# Shaping a nanobody against a Reichenbachiella DUF1573 protein

The target is a DUF1573 domain-containing protein from Reichenbachiella, possibly just one domain of it. Its site combines strands and loops, with hydrophobic, acidic and basic side chains close together.

Target: MKNVILALGLIVALSAFHMTKENSFVWAKTLHNYGQIKQGVPVSTSFDFVNDGDVPLLILSAKASCGCTVADYTKGEIKPGEKGHVRTTYNAAKTGSFQKSITVQPSVGAPVQLMIKGEVIQ

Starting nanobody: QVKLQESGGGLVQPGESLTLSCAVSVRGFSILFMGWYRQAPGKQREMVASIRSGGSAYYLDSVKGRFTVSRDNTKNTVKLQMNSLKPEDTAIYYCNAIVRRGDDLNHYWGQGTQVTVSS

The two are predicted to dock like this:
């Protein structure tokens, strides 16, 4: 009886530590600094990630804070352990400092903010 | 600099088992995921199973309950135990690793090993 009680207690305690992740991204970077770039010459970067969650996810949208930035992203289901990306292109049309965001909306969990920054010179 | 070496493929009959194994040589960076993909003739490559360093595994629905992925972080090896094999499991099986290197996340692939389940 004493050994059975101890065994049951251990099983319950171990079970209490199992947690399921619904949405988890491991990004290589979430901020890209272009530094100084030339006016009128578009620049691009890729924000790569791995789905570190326990369920498949989709990217529903990747929306830039301005029309000067175009975002493209991995289509289709991204399974746990699969790599995906959000690629951004900034048109560099206006001179001066810039800081723009890309809001990534996943199928589950909270949105993710990606950032680009730099300075456009002539 | 990153090498993947696969073994264990072959020709079997339906209902039989195979174990695939893969050793991953990498220096200086962490391996986030190891796993197995497969590609049948005329089909797109698909993930069969993945396993993170902490041991949590994900499986393709059609293999769940039949296949088991495991990993040895000391040896950087990943294994796929394939039980109750069906003709539909016939494919080239590829070992995969995802490695973080600074601002980069990269897939690395083995050369593939053929699994054929003839009926």

Numbering runs sequentially along each chain, without an antibody scheme. Every structure and effect here is a model's prediction, untested by experiment. Each variant changes the current lead, initially the starting nanobody.

## CDR1 and the neighbouring loops

Q: Does F33S damage binding to the target?

A: It doesn't; predicted binding improves greatly. The starting nanobody has no reliable docking position, whereas S33 in CDR1 rests against target G81 and hydrogen-bonds to its backbone. A small polar side chain probably suits this close approach better than a bulky ring. F33S becomes the current lead.

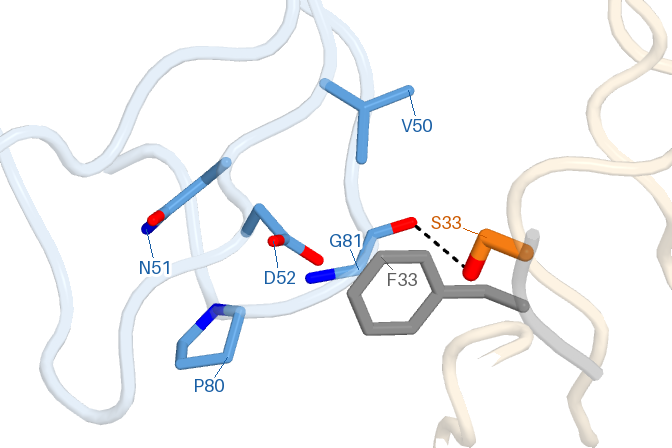
F33S near target P80 and G81, with the old side chain gray, the new one orange and target residues blue. Dashes in these pictures mark polar contacts in a single prediction; only those that persist from model to model count as bonds in the text.

Q: True or false: Y58F/L105F binds less tightly than the current lead?

A: False; predicted binding is roughly equal, though the nanobody docks differently. In CDR2, Y58 lies against target P56, K79 and P80, while F58 meets target N23, S24 and G53. In CDR3, F105 adds target W27 and V50 to leucine's contacts but loses the backbone hydrogen bond to target D48. The two effects cannot be separated here, and neither change is kept.

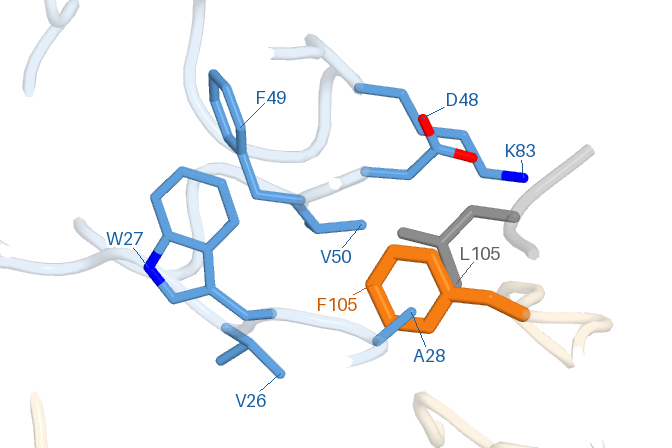
L105F among target V26, W27, A28, D48, F49, V50 and K83.

Q: Is D103S likely to gain or lose affinity?

A: It is predicted to lose affinity. Both side chains at this CDR3 position touch target K29, so the contacts alone don't explain it. Aspartate's negative charge may suit the nearby lysine, and D103 stays.

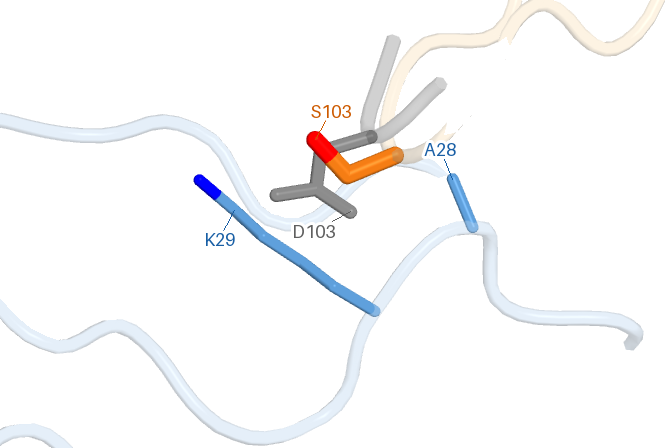
D103S beside target A28 and K29.

## CDR2 and the acidic loop

Q: What does R52N do to binding?

A: It impairs predicted binding. The binder's R52 forms salt bridges with target D52 and D54, while the shorter, neutral asparagine only touches target D52 and hydrogen-bonds to its backbone. Binder S33 also trades its bond to target G81 for one to target D52. New contacts elsewhere apparently cannot replace the charge pairing, so arginine stays.

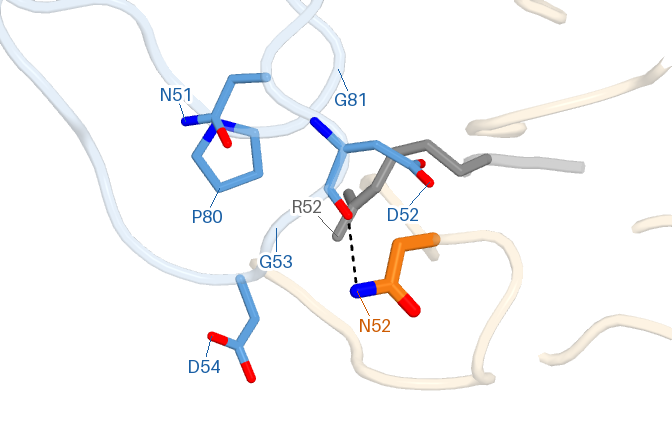
R52N near target D52, G53 and D54.

Q: What is the net effect of S50M/D104S?

A: A large predicted loss, leaving no dependable pose. In the current lead, binder S50 hydrogen-bonds to the backbone of target P80, while D104 in CDR3 sits near the like-charged target D48. Losing the S50 hydroxyl and adding bulk may outweigh any relief of repulsion, but neither change is tested alone. Both are dropped.

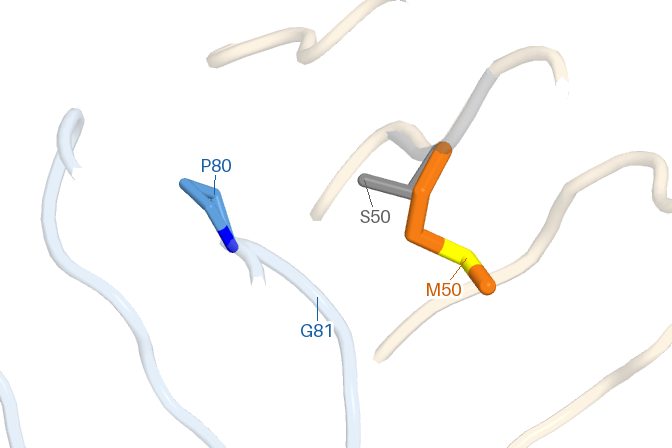
S50M near target P80 and G81, with the variant laid onto the earlier design's pose.

## CDR3 and its surroundings

Q: Plainly, does R100L help or harm binding?

A: Neither, really, in the prediction. Binder R100 rests on target A28 and hydrogen-bonds to its backbone; leucine keeps only the packing. That suggests the hydrogen bond is dispensable, but the current lead is unchanged.

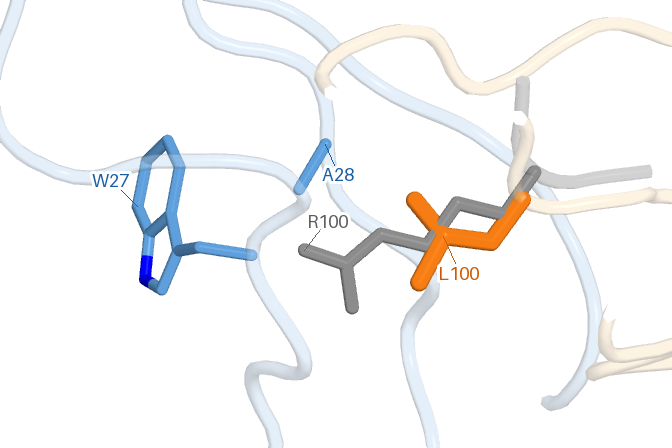
R100L beside target W27 and A28.

Q: Does L105F alone damage binding?

A: It doesn't; predicted binding improves. Phenylalanine keeps leucine's packing against target A28, D48, F49 and K83 largely intact, losing only that on K83, and extends to target V26, W27 and V50. The backbone hydrogen bonds to target D48 and K83 persist, and binder D103 gains a salt bridge to target K29. The broader ring probably covers this mostly hydrophobic patch better. L105F joins the current lead, and its result suggests that Y58F offset it earlier.

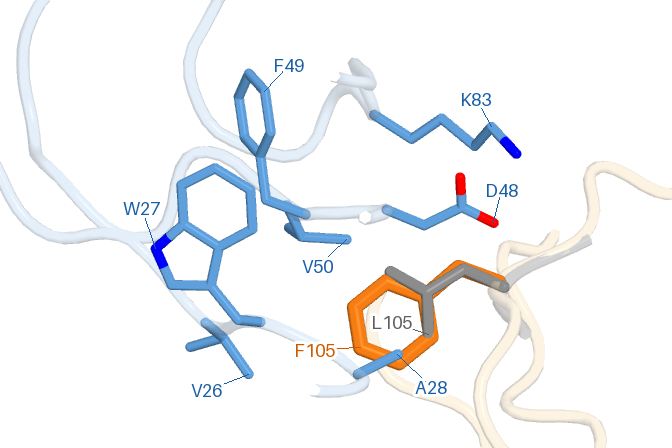
L105F against target V26, W27, A28, D48, F49 and V50.

Q: True or false: S50K/R52Y binds less tightly than the current lead?

A: True; it is predicted to bind far less tightly, with no convincing pose. Lysine replaces the small binder serine bonded to target P80, and tyrosine removes the positive charge facing the target's acidic loop. Either could be responsible, and both are dropped.

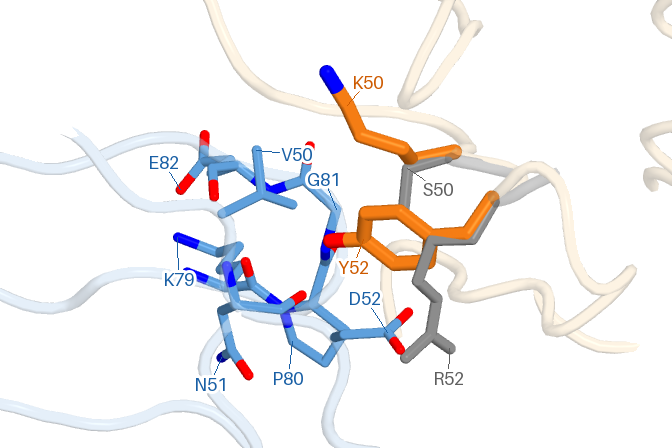
S50K/R52Y near target D52, P80 and G81, with the variant laid onto the earlier design's pose.

Q: Is R100S likely to gain or lose affinity?

A: It is predicted to lose a great deal. Serine gives up arginine's hold on target A28, makes no lasting target contact, and the pose shifts. Since leucine was tolerated, this position probably needs enough length to reach the target more than it needs charge. R100 stays.

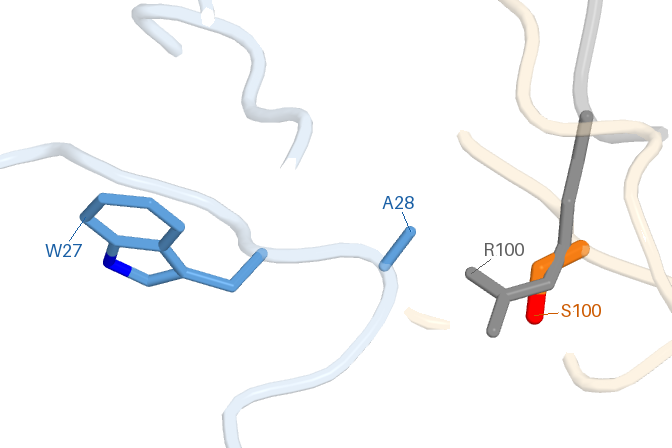
R100S near target W27 and A28.

## Around the rim

Q: What does L32E/Y58D do to binding?

A: It severely impairs predicted binding, and no reliable pose remains. In the current lead, L32 in CDR1 grazes target V26 and V50, while Y58 covers target P56, K79 and P80. Acidic replacements may suit these largely nonpolar contacts poorly, though the blame cannot be divided. Neither is kept.

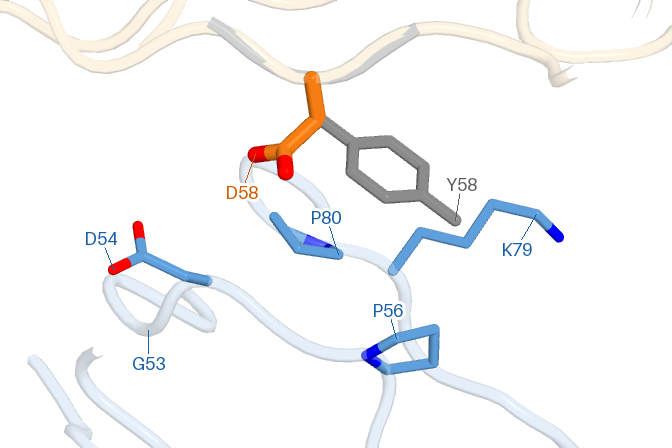
Y58D near target P56, K79 and P80, with the variant laid onto the earlier design's pose.

Q: What is the net effect of F29S/H107E?

A: A large predicted gain, which the contacts don't explain. Position 29 in CDR1 has no steady contact with the target before or after. In CDR3, H107 touches target K83, but E107 makes no lasting contact, and binder D103 loses its salt bridge to target K29. Loop shape or overall charge might matter, but neither change can be credited alone. Both enter the current lead.

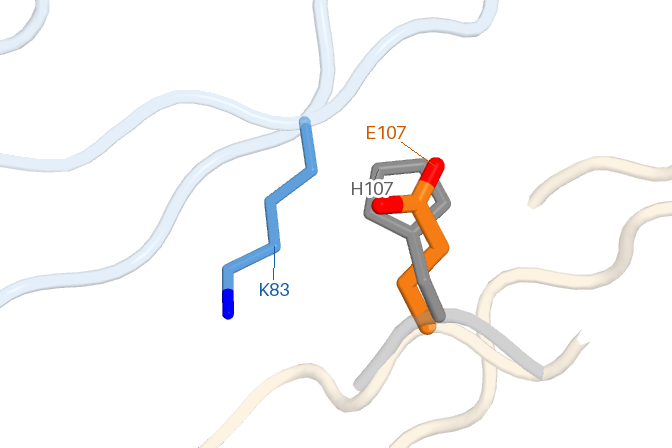
H107E near target K83.

## The strand-facing side of CDR3

Q: Does I98W help or harm binding?

A: It harms predicted binding badly, leaving no trustworthy pose. Binder I98 nestles against target V50, E82 and K83, a space that may be too tight for tryptophan. Isoleucine stays.

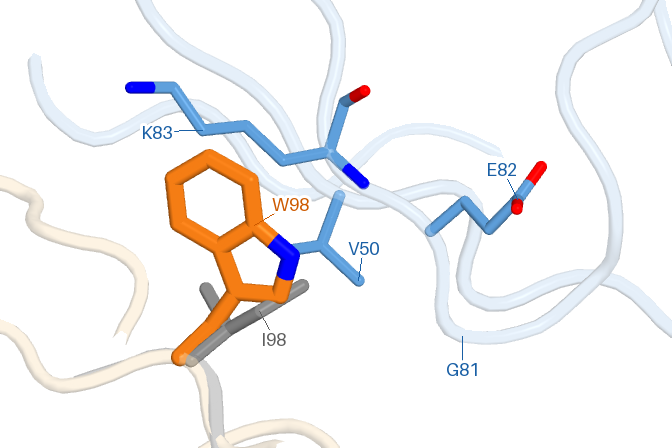
I98W near target V50, E82 and K83, with the variant laid onto the earlier design's pose.

Q: Does F105H damage binding?

A: It does; predicted binding suffers. Histidine adds hydrogen bonds to the backbone of target V26 and A28 but no longer packs against target V26 and W27. Binder R52 also loses its salt bridge to target D52. Taken with leucine's result, this suggests the patch prefers a broad nonpolar ring, so F105 stays.

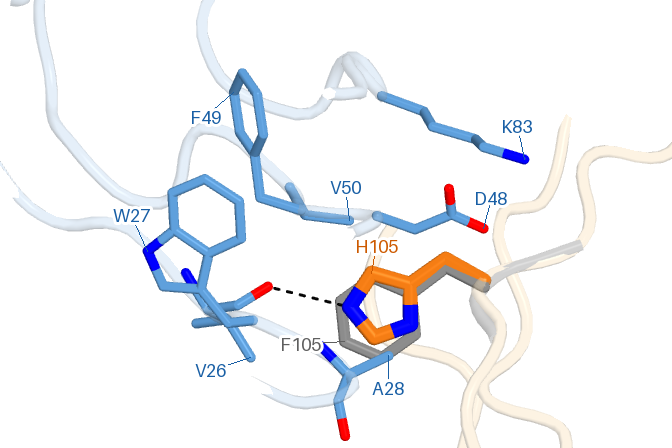
F105H among target V26, W27, A28, F49 and V50.

Q: True or false: I98F binds less tightly than the current lead?

A: True, and by a wide predicted margin. Phenylalanine touches the same target residues as isoleucine, V50, E82 and K83, and only small shifts appear elsewhere, so the contacts offer little explanation. As with tryptophan, an aromatic ring may be the wrong shape here. I98 stays.

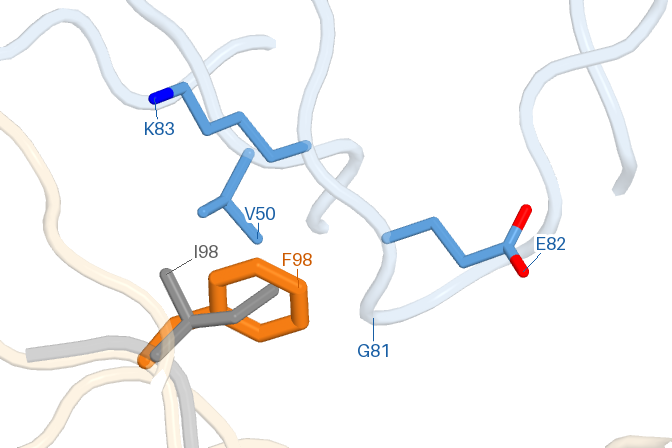
I98F against target V50, E82 and K83.

## CDR2 beside the target's loops

Q: Is R52S likely to gain or lose affinity?

A: It is predicted to lose affinity. Serine only brushes target D52, giving up the salt bridges to target D52 and D54 and the backbone bonds to target D52 and G53. Framework Y37 also loses its hydrogen bond to target E82. As with asparagine, reach and charge seem to be missing, and R52 stays.

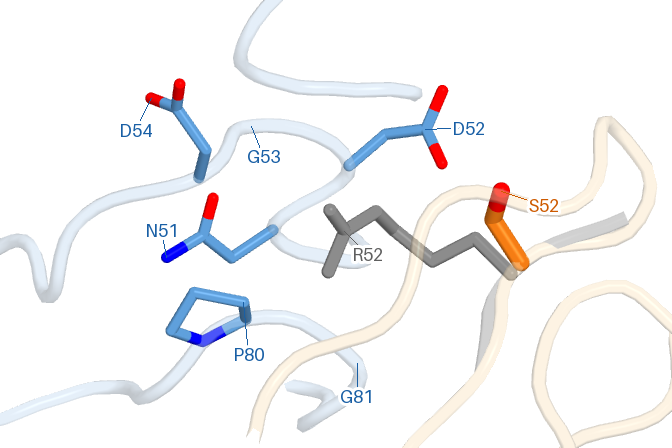
R52S near target D52, G53 and D54.

Q: What does S50P/R52F do to binding?

A: It greatly impairs predicted binding. Proline barely meets target P80 and loses serine's hydrogen bond, while phenylalanine lies against target D52, G53, D54 and P80 without pairing any charge. Binder S33 lets go of target G81, and binder Y37 loses its bond to target E82. The added packing apparently cannot replace this polar network, and both changes are dropped.

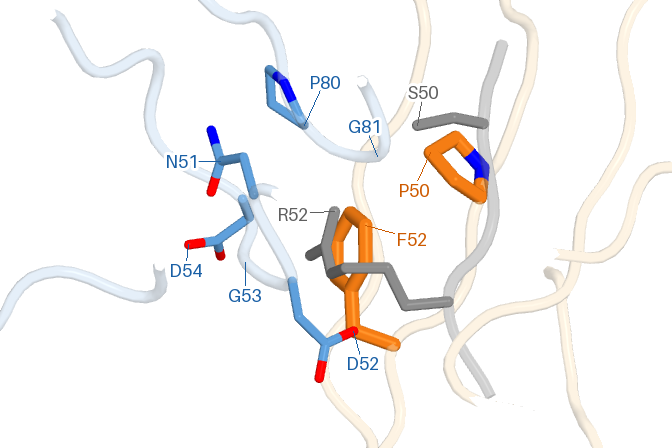
S50P/R52F near target D52, G53, D54 and P80.

## What this target wants

The best design carries F29S/F33S/L105F/H107E. It has a confidently modelled interface and is predicted to bind far better than the start.

Final nanobody: QVKLQESGGGLVQPGESLTLSCAVSVRGSSILSMGWYRQAPGKQREMVASIRSGGSAYYLDSVKGRFTVSRDNTKNTVKLQMNSLKPEDTAIYYCNAIVRRGDDFNEYWGQGTQVTVSS

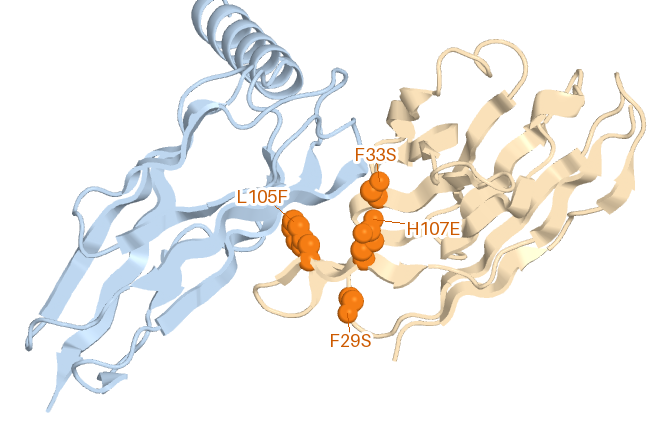
The whole final complex, with the target pale blue, the binder pale orange and side chains that differ from the start as orange spheres.

The predictions favor a small polar serine at binder position 33, against target G81, and a long, positive arginine at 52, facing target D52 and D54. In CDR3 they favor phenylalanine at 105 across the hydrophobic patch, isoleucine at 98, aspartate at 103 near target K29, and a side chain at 100 long enough to reach target A28.

Binder S50 and Y58 appear worth keeping and S29 with E107 is favored as a pair, although none was changed alone. The predictions argue against aromatics at 98, neutral replacements at 52, serine at 100 or 103, and a polar ring at 105.